# Tuning a minibinder for a carbohydrate kinase

The target is a carbohydrate kinase from Pseudomonadota.

Target sequence: MPRDAADQNEQYYPQIVERFYQLGILPDWWKLPPLSPDRWREISQHIEHYDPECRGILILGLDAPESELKSGFAAAADMPWVKGFAVGRTIFGEPSRQWLGGQLNDEQLIATVKQKYRMLIDYWREYRPAR

Starting minibinder: SRRRRKRERILRRLSLVNLEDGRIVLIMESKKGDGKVKEQVFTDPEPLARQLVEFIKAELAKN

All structures and mutation effects described here come from computation, and none has been measured in an experiment.

## 1. Glu20 to Lys

Does changing the binder's Glu20 to Lys raise, lower or preserve predicted binding? It lowers it.

Glu20 sits in a loop, making a backbone hydrogen bond with target Lys83 and a salt bridge with target Arg128. The mutant cannot be placed reliably on the target, but a positive charge facing that arginine is a plausible problem. The starting design remains the current lead.

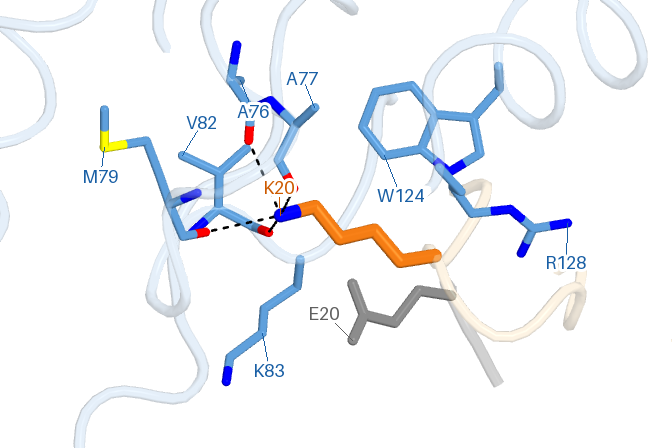
Glu20 to Lys near target Lys83, Trp124 and Arg128, with the old side chain gray, the new one orange and target residues blue. Throughout, dashed lines are the polar contacts of just the one model drawn; the discussion ignores those that don't recur across predictions.

## 2. Leu16 to Ile

Is Leu16 to Ile expected to favor or disfavor binding? It disfavors it.

On the binder's first strand, Leu16 pairs its backbone with target Val87 and rests against target Phe92 and Tyr117. Isoleucine yields no trustworthy bound structure. It is just as greasy, but it branches closer to the backbone, a shape that may fit this site poorly.

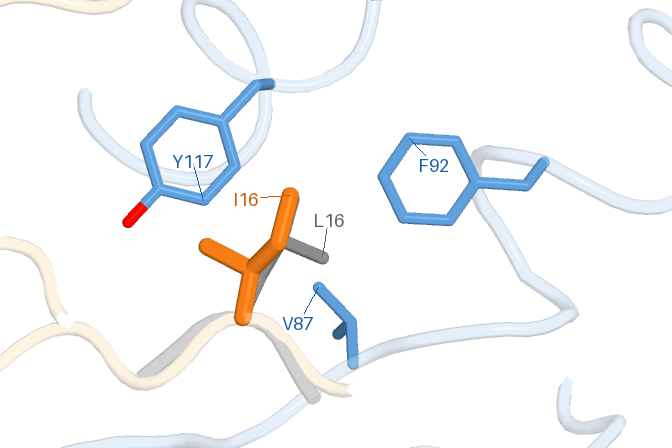
Leu16 to Ile beside target Val87, Phe92 and Tyr117.

## 3. Asn18 to Phe

Is the Asn18 to Phe mutant a stronger predicted binder than the current lead? Yes, far stronger.

Asn18, on the same strand, contacts target Phe85 and hydrogen bonds with its backbone. Phenylalanine keeps both interactions, reaches target Tyr117, Ile121, Trp124 and Arg125, and adds a hydrogen bond from its backbone to Tyr117. The ring probably covers a largely hydrophobic patch that the small, polar asparagine leaves underused. This mutant becomes the current lead.

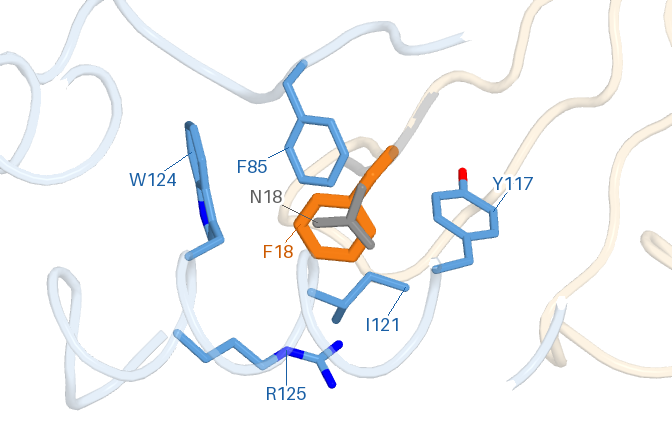
Asn18 to Phe among target Phe85, Tyr117, Ile121, Trp124 and Arg125.

## 4. Ala49 to Lys

What does Ala49 to Lys do to computed binding? It lowers it sharply.

Ala49, on the binder's second helix, tucks its methyl group against target Ile110 and Val113. The mutant's position on the target is too uncertain to read contacts from, but a long, charged side chain is probably hard to house against these hydrophobic neighbors.

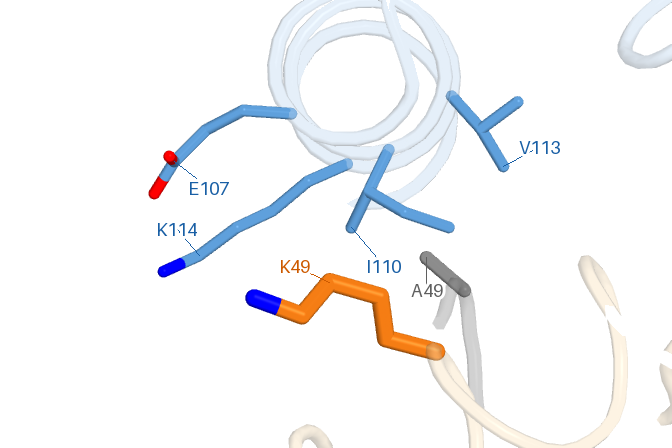
Ala49 to Lys near target Glu107, Ile110, Val113 and Lys114.

## 5. Ala49 to Asp

Does Ala49 to Asp favor or disfavor modelled binding? It strongly disfavors it.

Aspartate keeps the contact with target Ile110 and forms a salt bridge with target Lys114, but loses target Val113. Contacts along the binder's first helix also shift. With both charges faring badly here, the likely lesson is that partly burying a charge costs more than a salt bridge repays.

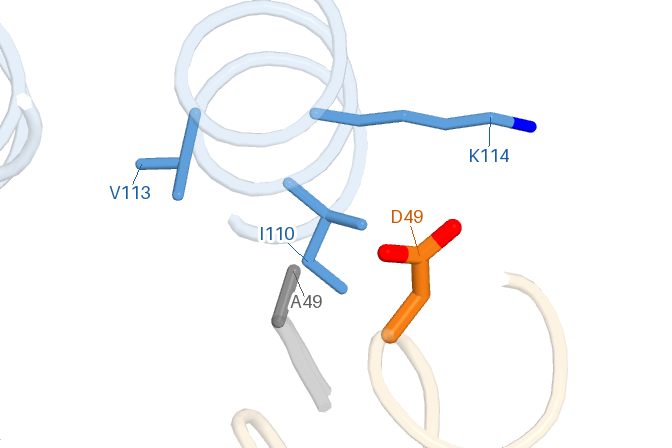
Ala49 to Asp near target Ile110, Val113 and Lys114.

## 6. Leu16 to Trp

Is the Leu16 to Trp mutant predicted to bind more tightly than the current lead? No, more weakly.

Tryptophan keeps the backbone pairing and trades target Ile91 for target Val113. Around it, binder Leu11, Phe18 and Leu48 lose touch with target Phe92, Arg125 and Tyr117, respectively. The bulky ring may disturb its neighbors, which, alongside the isoleucine result, suggests a site sensitive to both size and shape.

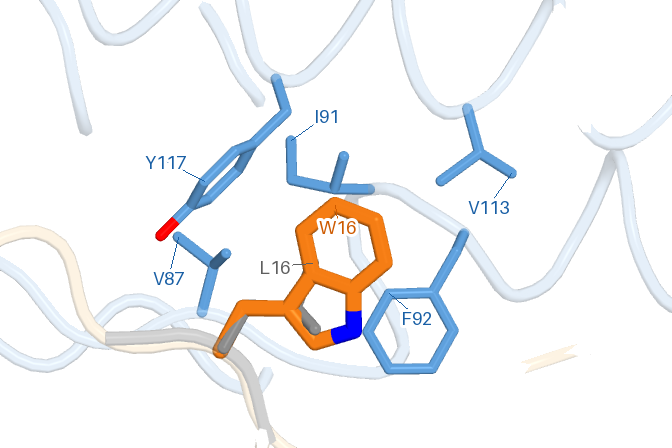
Leu16 to Trp among target Val87, Ile91, Phe92, Val113 and Tyr117.

## 7. Ile24 to Leu

Does Ile24 to Leu raise, lower or preserve expected affinity? It raises it.

On the binder's second strand, both side chains lean on target Tyr117. Elsewhere, binder Arg7 gains a hydrogen bond to target Ser96, while binder Phe18 loses its hydrogen bond to target Tyr117. Leucine may sit more comfortably against the ring, though the contacts offer no clear explanation. The current lead now carries Leu24 along with Phe18.

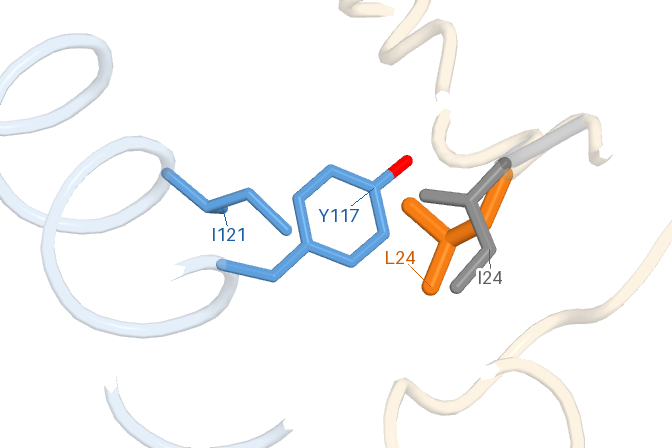
Ile24 to Leu beside target Tyr117 and Ile121.

## 8. Ser15 to Gln

Does Ser15 to Gln help or hinder predicted binding? It does neither.

Ser15, on the binder's first strand, only grazes target Leu62 and Val87. The longer glutamine settles against Leu62 and hydrogen bonds to target Lys31. That bond may simply replace one with water, and the mutation is not kept.

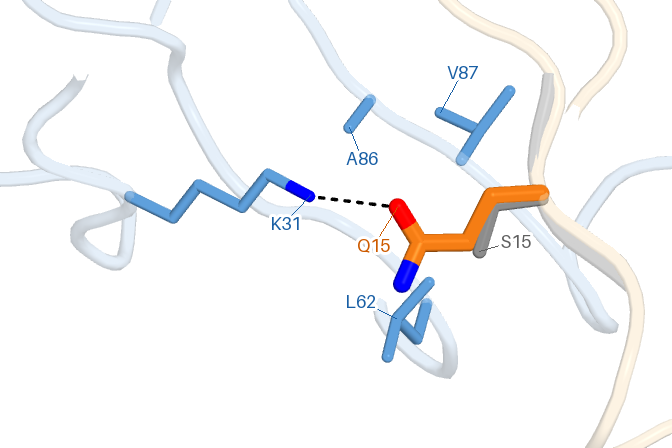
Ser15 to Gln near target Lys31, Leu62, Ala86 and Val87.

## 9. Leu48 to Tyr

Is the Leu48 to Tyr mutant a stronger modelled binder than the current lead? No, much weaker.

Leu48, on the binder's second helix, lies against target Tyr117. Tyrosine keeps that contact and adds a hydrogen bond to it, while binder Arg3 and Arg7 lose their holds on target Leu100 and Ser96. A rigid, more polar side chain may suit this spot less well than leucine, despite the extra bond.

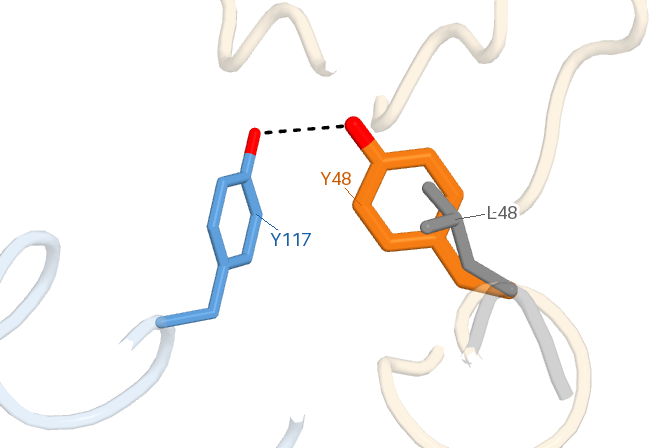
Leu48 to Tyr beside target Tyr117.

## 10. Leu48 to His

How does predicted affinity respond to Leu48 to His? It falls steeply.

Histidine also stays against target Tyr117, and the same first-helix contacts disappear. It is smaller than tyrosine, so bulk alone is an unlikely cause. Both results suggest a preference for a nonpolar, aliphatic side chain over a flat ring bearing polar atoms.

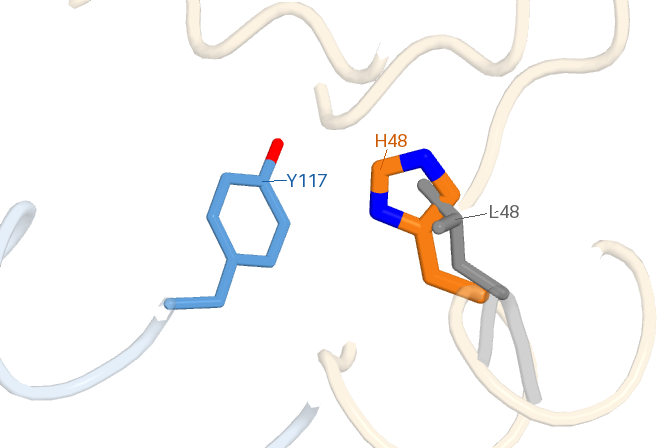
Leu48 to His beside target Tyr117.

## 11. Arg3 to Gln

Does Arg3 to Gln favor or disfavor computed binding? Neither.

Near the start of the binder's first helix, arginine and glutamine both touch target Leu100. The contact apparently needs no positive charge. The current lead keeps Arg3.

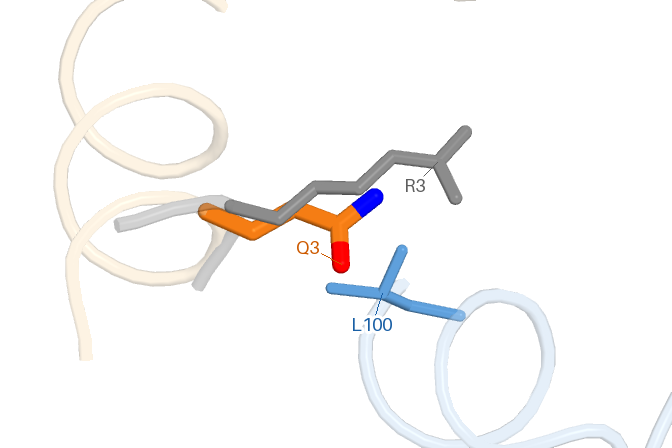
Arg3 to Gln beside target Leu100.

## 12. Val25 to Lys

Is the Val25 to Lys mutant expected to bind more strongly than the current lead? No, about equally.

Either side chain at this second-strand position only brushes target Tyr117, which may be why a charge is tolerated. Binder Arg7 loses its hydrogen bond to target Ser96 at no evident cost. Valine stays.

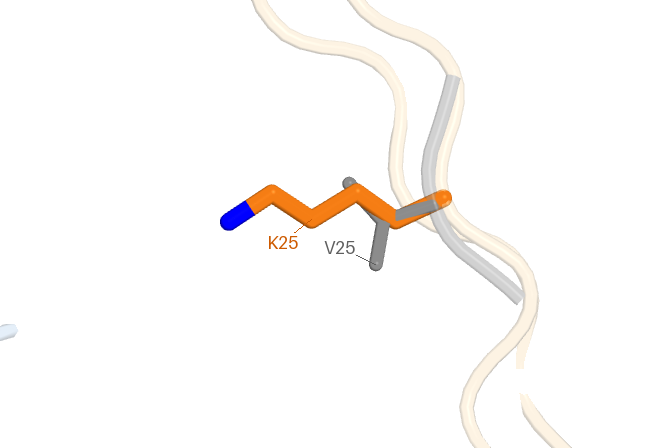
Val25 to Lys, with no target residue close enough to be drawn.

## 13. Phe18 to Trp

Does Phe18 to Trp raise, lower or preserve modelled binding? It lowers it.

Tryptophan keeps the backbone pairing and the same target partners: Phe85, Ile121, Trp124 and Arg125. Binder Ala49 loses contact with target Lys114, and binder Arg7 its hydrogen bond to target Ser96. These changes explain little, though the larger ring may fit the patch less neatly.

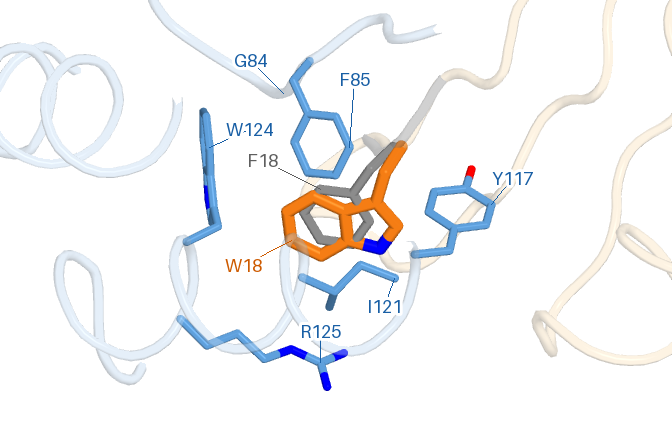
Phe18 to Trp among target Phe85, Tyr117, Ile121, Trp124 and Arg125.

## 14. Arg7 to Glu

Is Arg7 to Glu predicted to favor or disfavor binding? It does neither.

On the binder's first helix, Arg7 hydrogen bonds to target Ser96 and the backbone of target Gly93, and lies along target Ser96, Arg97 and Leu100. Glutamate retains only the Leu100 contact. Removing a positive charge near Arg97 may offset the losses, or those hydrogen bonds may be worth little. The current lead is unchanged.

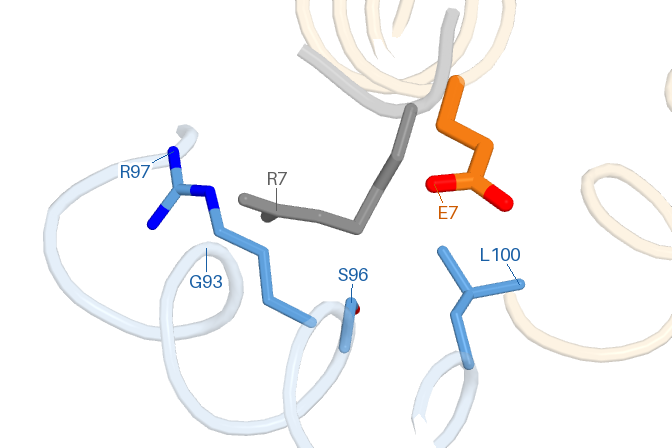
Arg7 to Glu near target Gly93, Ser96, Arg97 and Leu100.

## 15. Ser30 to Asn

Does Ser30 to Asn make a stronger predicted binder than the current lead? No, an equivalent one.

Neither residue in this binder loop makes lasting contact with the target, so a mild polar swap has little to act on. It is not carried forward.

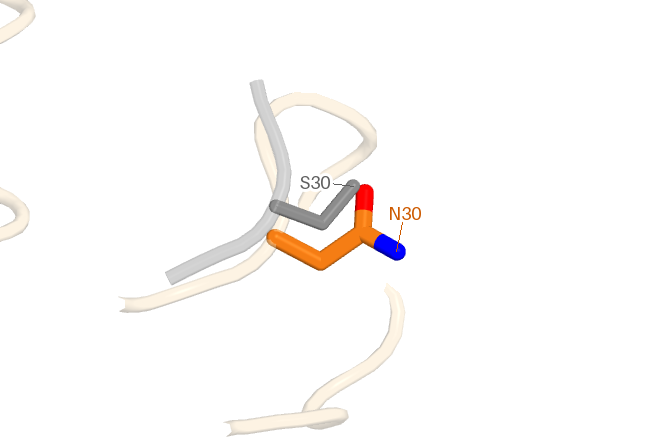
Ser30 to Asn, with no target residue near enough to show.

## 16. Arg7 to Leu

Does Arg7 to Leu raise, lower or preserve computed affinity? It raises it.

Leucine gives up arginine's hydrogen bonds but, unlike glutamate, stays against target Ser96, Arg97 and Leu100. Binder Arg4 and Arg12 also gain contacts with target Arg97 and Arg89, despite their like charges. The benefit plausibly comes from keeping the packing at position 7 while shedding its charge. Leu7 joins the current lead.

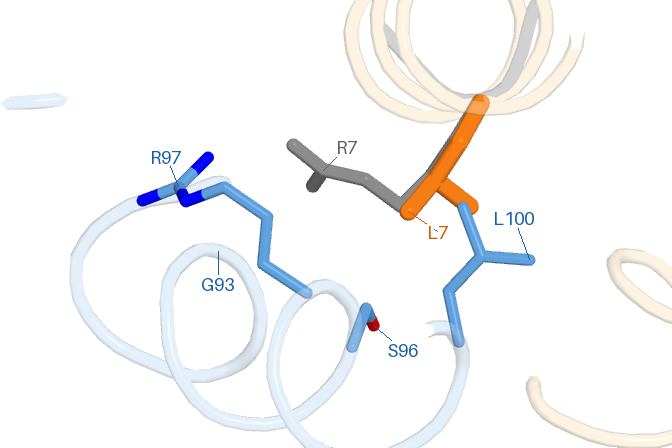
Arg7 to Leu near target Gly93, Ser96, Arg97 and Leu100.

## 17. Val17 to Met

Does Val17 to Met favor or disfavor predicted binding? It makes no real difference.

Val17, on the binder's first strand, touches target Leu58 and Ala86, and its backbone hydrogen bonds to target Tyr117. Methionine loses only the Ala86 contact, so either hydrophobic side chain seems adequate. The current lead retains valine.

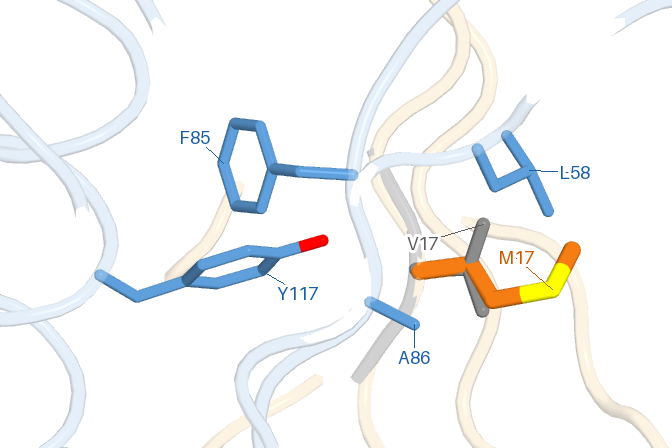
Val17 to Met near target Leu58, Phe85, Ala86 and Tyr117.

## What this target wants

The best design combines Asn18 to Phe, Ile24 to Leu and Arg7 to Leu. Its interface is modelled with confidence, and it is predicted to bind far better than the start.

Final sequence: SRRRRKLERILRRLSLVFLEDGRLVLIMESKKGDGKVKEQVFTDPEPLARQLVEFIKAELAKN

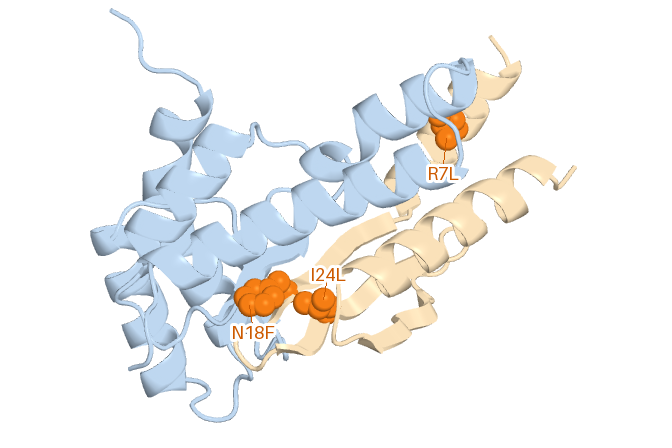
The final complex, with the target pale blue, the binder pale orange and side chains that differ from the start as orange spheres.

The predictions favor a binder that pairs its backbone at positions 16, 18 and 20 with target Val87, Phe85 and Lys83, then surrounds that pairing with well-fitted hydrophobic side chains. The largest gain comes from phenylalanine at 18, facing target Phe85, Ile121 and Trp124. Around target Tyr117, leucine is the preferred residue among those tried at binder positions 16, 24 and 48.

On the binder's helices, they favor a small, uncharged alanine at 49 against target Ile110 and Val113, and leucine at 7 beside target Arg97 and Leu100. In the loop, glutamate at 20 complements target Arg128. Binder positions 3, 15, 17, 25 and 30 tolerate the mutations tried without benefiting.

The predictions argue against a charge at 49, lysine at 20, polar rings at 48, isoleucine at 16 and tryptophan at 16 or 18. On this surface, an added hydrogen bond or salt bridge appears to count for less than a nonpolar side chain that fits.